Reshaping a minibinder for an Alkalihalophilus lipoyl-binding domain-containing protein

The starting design is a 94-residue minibinder that lays its second and third helices, and the loop between them, across the strands and loops of a lipoyl-binding domain-containing protein from Alkalihalophilus.

Starting design: SQKKILEELYEEIKRLAKEKDLDKSKLREAVLSFIINSADFMEEKGKVYSKDFTEYLKALTKYSVKFLKHRKEEDYEDFVKALEDFYDFLMEQQ

Target, possibly one domain of the full protein: MRMVREISSPCNGYIKNILVNRDDYVYEWQVLMMVQNETGESIPIHLSSSGYIDSLKVNIDKYIEKDTLIGHLVEDTLPCGSD

Backbone model:
Amino acid sequence: MRMVREISSPCNGYIKNILVNRDDYVYEWQVLMMVQNETGESIPIHLSSSGYIDSLKVNIDKYIEKDTLIGHLVEDTLPCGSD
Amino acid sequence: SQKKILEELYEEIKRLAKEKDLDKSKLREAVLSFIINSADFMEEKGKVYSKDFTEYLKALTKYSVKFLKHRKEEDYEDFVKALEDFYDFLMEQQ
């Protein structure tokens, strides 16, 4: 069973680094992007799921608000494998 | 200093990764701390957007989680190489 998960920003801030592209396989806890928040702190964006990046809807240095949709991940729903 | 913090995290990550009884949670946290501190360091240098920084960061985050997932010798070697290359890059920054 495959599920599509939304990727959203955890904070207000600016996207500084995009570390993945569409169709990339990503592991749980893999950092997908770095955001600098309003106090200047670097905040990593990562998920507790693995799978394939289905879409990315943001660009470097774009201001984003907390919970803004960044993209989508198609989860590989098998907990034991990244085959 | 920021470089000293990065050095301490780097050495801790290498030590944790060598342990036969790997503490995955500690290693993950140390790598995340290293990534966060490296980004803050590069931001203060005005180089956080650097293509080289981004590429080293891509490699480190990918290989760290791949090693944590699979724990194969090849994954360990890839992770350590990515970590060492990134650390060397960071230490070369003014």
């Amino acid at each position: 069973m495959r599920m599509v998960r939304e990727i959203s920003s955890p904070c207000n801030g600016y996207i500084k680094n995009i570390l993945v592209n569409r169709d990339d396989y990503v592991y749980e806890w893999q950092v997908l992007m770095m955001v600098q928040n309003e106090t200047g702190e670097s905040i990593p964006i990562h998920l507790s799921s693995s799978g394939y990046i289905d879409s990315l809807k943001v660009n470097i240095d774009k201001y984003i608000e907390k919970d803004t949709l960044i993209g989508h991940l198609v989860e590989d729903t098998l907990p034991c494998g990244s085959d | 200093s920021q470089k000293k913090i990065l050095e301490e995290l780097y050495e801790e990550i290498k030590r944790l990764a060598k342990e036969k009884d790997l503490d995955k949670s500690k290693l993950r946290e140390a790598v995340l701390s290293f990534i966060i501190n490296s980004a803050d360091f590069m931001e203060e240098k005005g180089k956080v957007y650097s293509k080289d920084f981004t590429e080293y960061l891509k490699a480190l985050t990918k290989y760290s989680v791949k090693f944590l997932k699979h724990r194969k010798e090849e994954d360990y070697e890839d992770f350590v190489k990515a970590l060492e290359d990134f650390y060397d890059f960071l230490m070369e920054q003014q």

The structures and outcomes here all come from computational predictions, not measurements.

From helix 2, Arg28 rests on target Trp29, Ile35 on target Met34 and Ile36 on target Pro44, while Asp40 and Glu43 hydrogen bond to target Ser42 and Gln36, respectively. In the binder's loop, Val48 and Tyr49 meet target Lys16, and the tyrosine also reaches target Ile60 and Asp61. Along helix 3, Thr54 hydrogen bonds to target Asn17, Leu57 and Lys58 cover target Leu19, and Thr61 bonds to the backbone of target Val31. Binder Val65, Lys66, Lys69 and His70 gather around target Tyr27.

Each mutant carries one or more binder substitutions and is compared with the best design so far, which I'll call the working design.

1. Versus the starting design, Y49L with L57R is predicted to bind far worse. Tyr49 hydrogen bonds to target Lys16 and Asp61, which a leucine side chain cannot do, and arginine puts a charge where Leu57 meets the nonpolar target Leu19. Either could hurt, but the mutant cannot be placed reliably on the target, so there are no new contacts to interpret.

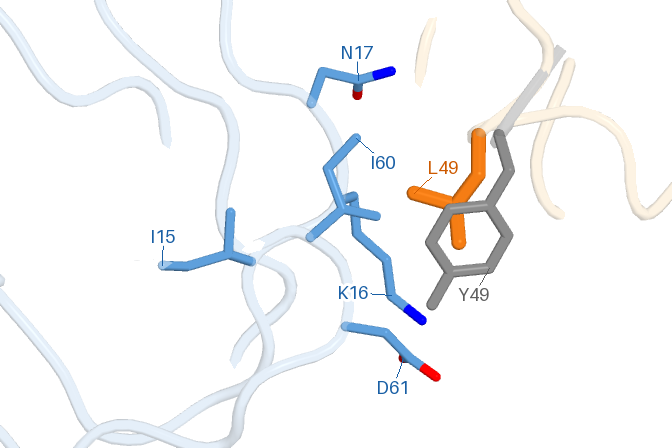
Y49L laid onto the earlier pose near target Lys16, Ile60 and Asp61, with the old side chain gray, the new one orange and target residues blue. In every panel, a dashed line is a polar contact in that particular model; the description keeps to bonds found in a majority of the models.

2. Once F53M is introduced, the design becomes a weaker binder in the prediction. Phe53, in helix 3, only grazes target Asn17, and methionine does the same. Nearby, Val48 loses its packing against target Lys16, so the aromatic ring may help indirectly by supporting the binder's loop.

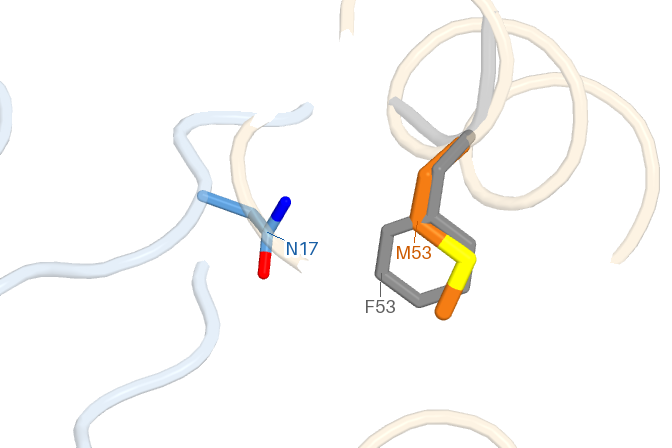
F53M beside target Asn17.

3. Taken alone, the V48Q mutant may well bind as tightly as the working design, going by the model. Glutamine keeps this loop position's packing against target Lys16 and its backbone hydrogen bond to target Asn17, and adds another bond to that asparagine. The new bond perhaps only repays the cost of taking the amide out of water. Valine stays.

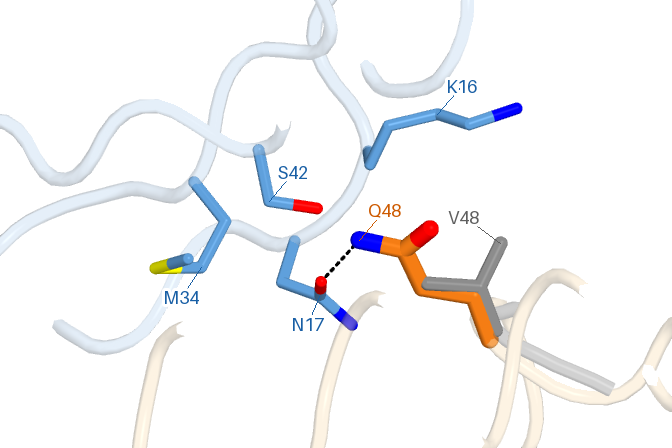
V48Q with target Lys16, Asn17, Met34 and Ser42.

4. I36L against the working design: a large predicted advantage to the working design. Isoleucine sits on target Pro44, and leucine reaches target Met34 and Ser42 as well. Elsewhere, though, hydrogen bonds from Tyr49 to target Lys16 and from Thr61 to target Val31 disappear, and Val65 leaves target Trp29. Moving the side chain's branch seems to buy local contact at the expense of the wider fit.

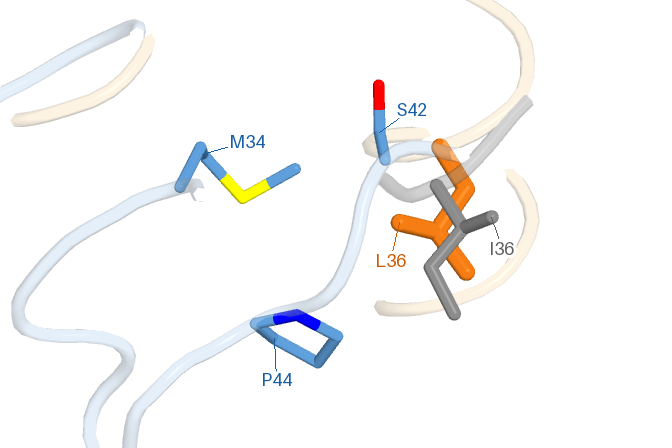
I36L with target Met34, Ser42 and Pro44.

5. Compared with the working design, L32V is expected to bind much worse. Leu32, in helix 2, lightly brushes target Val31 and His46. The shorter valine settles against target Trp29, as does binder Leu68, while Thr61 loses its backbone bond to target Val31 and His70 comes off target Tyr27. Leucine may serve as a spacer that keeps the helices seated.

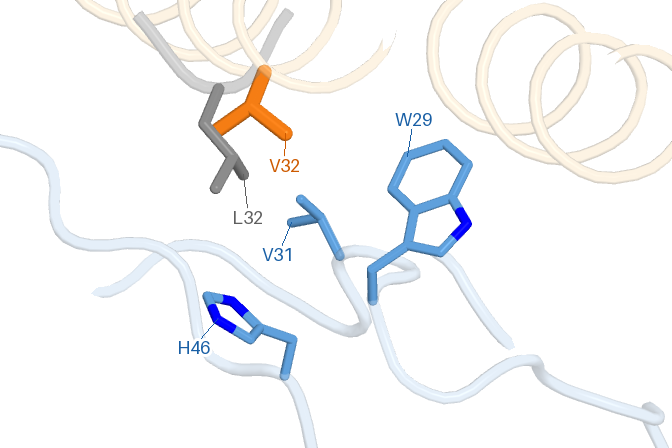
L32V among target Trp29, Val31 and His46.

6. With I35L in place, predicted binding weakens. Isoleucine lies against target Met34, whereas leucine only skims that residue and target Val31. Leu57 gains contact with target Asn17, but Glu43 loses its hydrogen bond to target Gln36. Since the two isomers are similarly hydrophobic, shape is the likely issue.

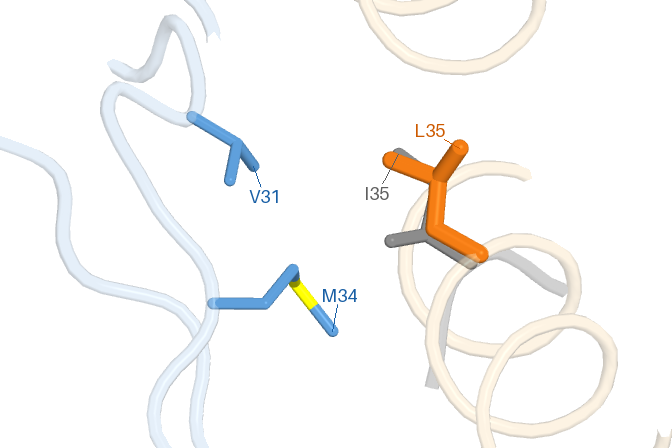
I35L near target Val31 and Met34.

7. On its own, T61S may well bind more tightly than the working design, according to the prediction. Serine, like threonine, nestles against target Val31 and hydrogen bonds to its backbone, so the contacts don't explain the gain. Dropping the methyl might ease a close approach or suit helix 3 better. T61S is carried forward into the working design.

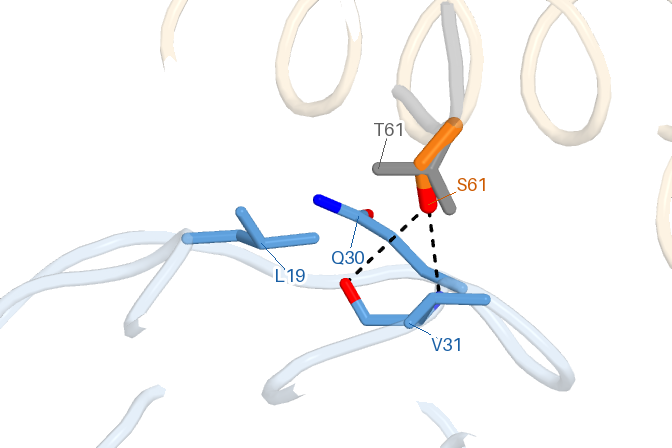
T61S with target Leu19, Gln30 and Val31.

8. Between A39V and the working design, the computed advantage goes to the working design. Ala39, in helix 2, hardly reaches target Met34 and Ser42, while valine presses against target Lys16 and Met34. Asp40 loses its bond to the backbone of target Ser42, and Tyr49 loses its bond to target Lys16 and its packing against target Asp61. The added bulk plausibly displaces its neighbors.

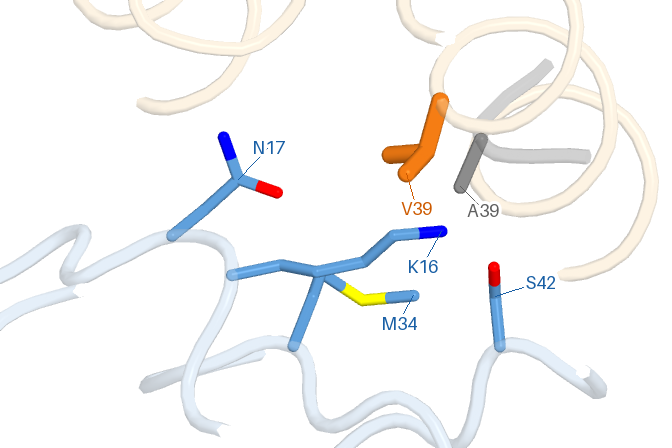
A39V beside target Lys16, Met34 and Ser42.

9. Versus the working design, H70L is predicted to bind about equally well. In the current model His70 makes only glancing contact with target Tyr27, and leucine does no more. That suggests a peripheral position with little stake in binding, and the substitution is not kept.

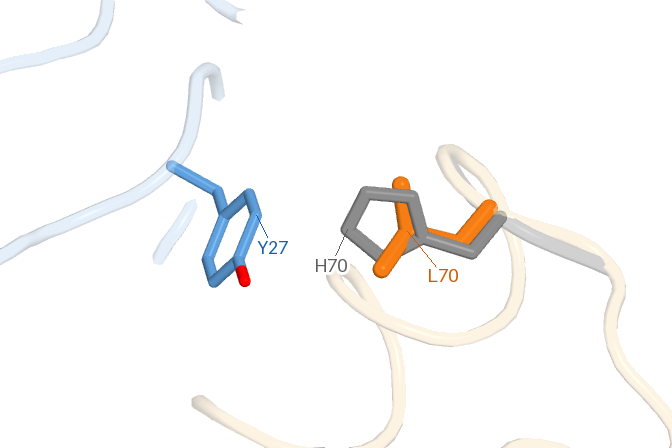
H70L next to target Tyr27.

10. Once R28E and Y49F go in, modelled binding becomes far weaker. Glutamate still lies against target Trp29, but a negative charge generally suits an aromatic face less well than arginine does. Phenylalanine keeps the packing against target Lys16 and Ile60 while giving up the hydrogen bonds to target Lys16 and Asp61. Asp40 also loses its backbone bond to target Ser42. The two substitutions' effects can't be separated.

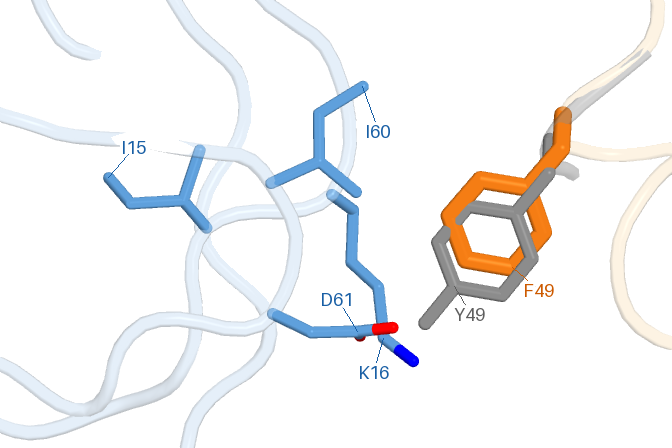
Y49F with target Lys16, Ile60 and Asp61.

11. Taken as a pair, L57Y and K62I may well bind far less tightly, judging by the model. Leu57 covers target Asn17 and Leu19; tyrosine keeps the latter and bonds to the backbone of target Val31. Position 62 moves from grazing target Gln30 to resting on target Tyr27. The whole binder shifts, gaining a salt bridge from Asp40 to target Lys16 but pulling Ile35 off target Met34 and Val48 off target Lys16. The new contacts apparently don't compensate.

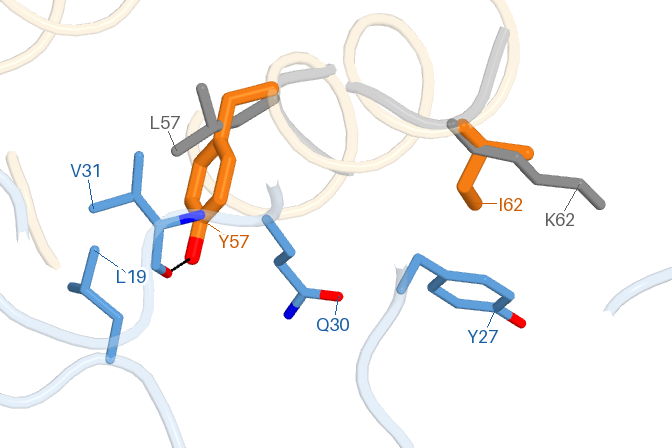
L57Y and K62I near target Leu19, Tyr27, Gln30 and Val31, with the old binder laid onto the new pose.

12. E43T plus F53Y against the working design: the prediction strongly favors the working design. Position 43 trades target Gln36 for a hydrogen bond to target Asn17, and position 53 goes from slight contact to none that persists. Again the binder shifts, with Ile35 moving from target Met34 to Val31 and Asp40 pairing with target Lys16. A new salt bridge need not mean a better interface.

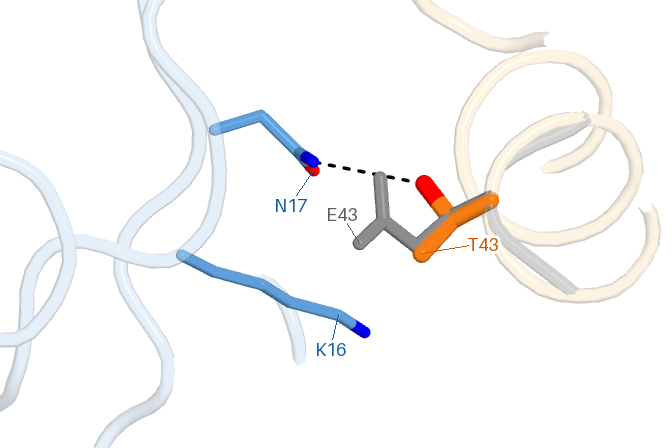
E43T near target Lys16 and Asn17, with the old binder laid onto the new pose.

13. Relative to the working design, D40S with V65A is expected to bind about as well. Serine gives up Asp40's hydrogen bonds to target Ser42, and alanine keeps target Tyr27 and Gln30 but no longer reaches target Trp29. Those contacts may be dispensable, or the substitutions may offset each other. Neither is carried forward.

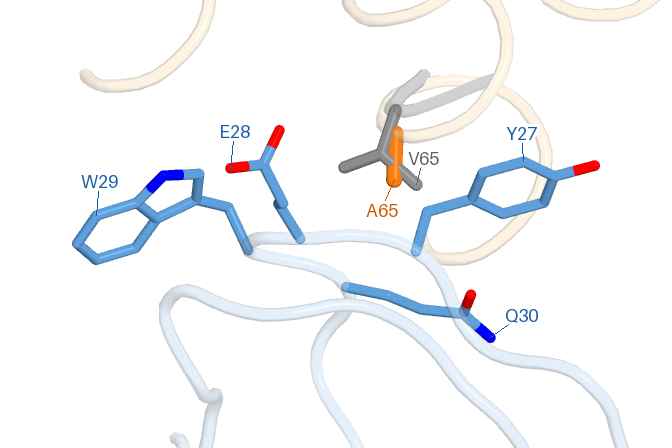
V65A with target Tyr27, Trp29 and Gln30.

14. Once K58R is introduced, the design is predicted to be neither a tighter nor a weaker binder. Arginine lies against target Leu19 as lysine does and adds a hydrogen bond to its backbone. As with V48Q, an extra polar contact brings no clear gain, perhaps because water competes for it. Lysine stays.

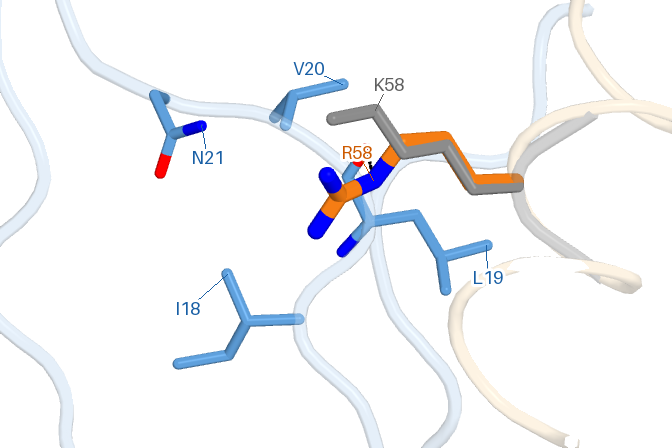
K58R along target Ile18, Leu19, Val20 and Asn21.

15. Together, A39L and Y49Q may well bind much less tightly, on the computed evidence. Leucine presses on target Met34 and Ser42, which alanine scarcely reaches. Glutamine hydrogen bonds to target Asp61 and the backbone of target Lys16, but lacks tyrosine's packing against target Ile60 and Asp61. Binder Ile35, Asp40 and Val48 also lose contacts. Crowding at position 39 would agree with A39V, though Y49Q could contribute.

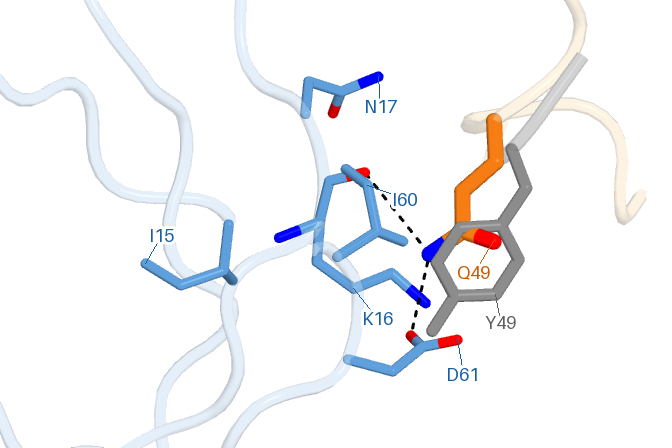
Y49Q with target Lys16, Ile60 and Asp61.

16. E43D with K66F versus the working design: a wide predicted margin for the working design. The shorter aspartate still hydrogen bonds to target Gln36 but no longer packs against it. Phenylalanine meets target Tyr27, as lysine does, and Val65 slips off target Trp29. These modest contact changes don't readily explain so large a drop.

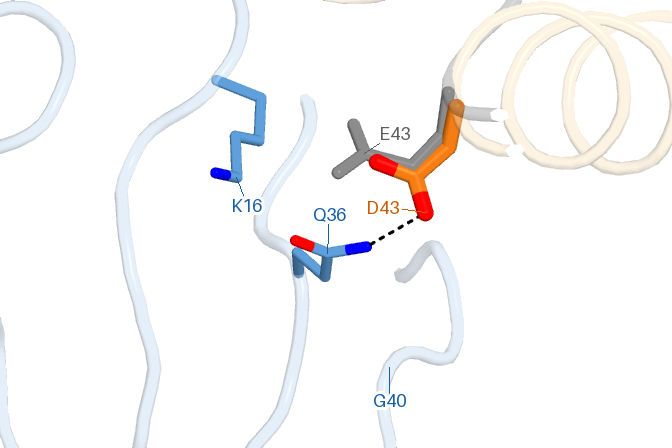
E43D near target Lys16, Gln36 and Gly40.

17. Versus the working design, A39G with L57I is modelled to bind far worse. Glycine loses alanine's faint contact with target Met34, and isoleucine keeps target Leu19 but loses target Asn17. Lys62 picks up target Gln30. Both new residues favor helices less than those they replace, glycine especially, so the cost may lie partly within the binder.

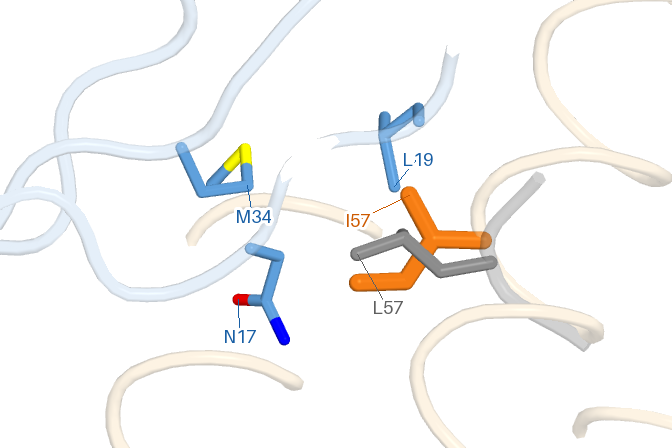
L57I with target Asn17, Leu19 and Met34.

18. Once Y49S and V65M are introduced, the design becomes a tighter binder in the prediction. Serine replaces tyrosine's broad contacts with a hydrogen bond to the backbone of target Lys16. Methionine meets target Tyr27, Trp29 and Gln30, just as valine does, and Leu32 now packs against target His46. A longer, flexible side chain may fit that aromatic loop more closely, but neither substitution is tested alone. Both are carried forward.

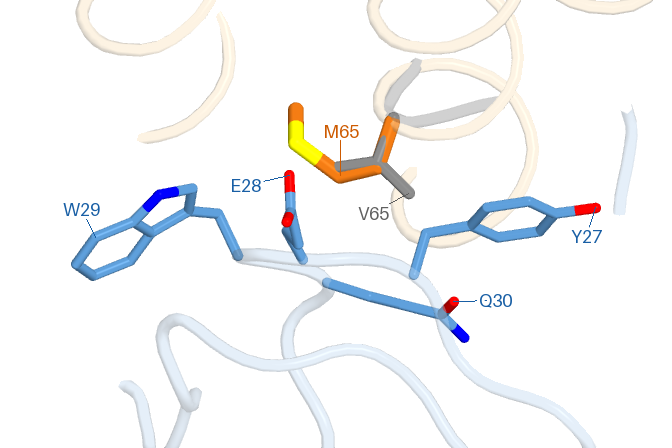
V65M with target Tyr27, Trp29 and Gln30.

19. Taken together, L32Y and E43P may well bind less tightly than the working design, the model suggests. Leu32 rests on target Pro44 and His46; tyrosine contacts target Val31 and His46 and bonds to the backbone of target Trp29. Proline gives up Glu43's hold on target Gln36 and may distort helix 2, where Asp40 loses its bond to target Ser42. The pair is not kept.

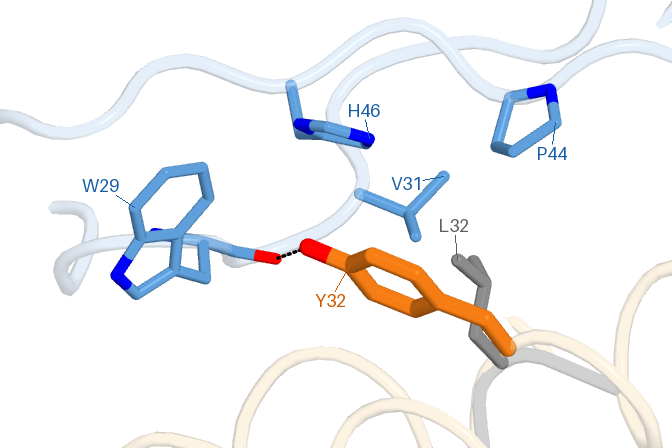
L32Y among target Trp29, Val31, Pro44 and His46.

The best design overall is mutant 18, carrying Y49S, T61S and V65M. It is predicted to bind better than the start, and its interface is modelled with confidence.

Final design: SQKKILEELYEEIKRLAKEKDLDKSKLREAVLSFIINSADFMEEKGKVSSKDFTEYLKALSKYSMKFLKHRKEEDYEDFVKALEDFYDFLMEQQ

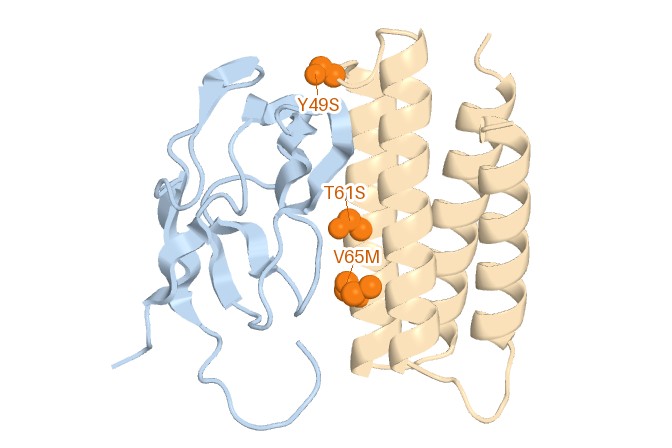
The final complex, with the target pale blue, the binder pale orange and the side chains that differ from the start as orange spheres.

So what does this target want? On helix 2, the predictions favor aliphatic side chains of a particular shape: Leu32 at target Pro44 and His46, Ile35 at target Met34 and Ile36 at target Pro44. Even conservative swaps there lose ground. Alanine is the best residue seen at position 39. Glu43 facing target Gln36 also looks worth keeping, although it is only ever replaced alongside another substitution.

On helix 3, they favor retaining Phe53, a leucine at 57 over target Asn17 and Leu19, and a small hydroxyl side chain at 61 for the backbone of target Val31, where serine beats threonine. Methionine at 65, against target Tyr27, Trp29 and Gln30, is favored in combination with serine at 49, which bonds to the backbone of target Lys16. Binder positions 48, 58 and 70 tolerate the substitutions tried without benefiting.

The predictions argue against adding bulk at position 39, changing the branching at 32, 35 or 36, and accepting a new hydrogen bond or salt bridge at the price of the packing that already seats the two helices.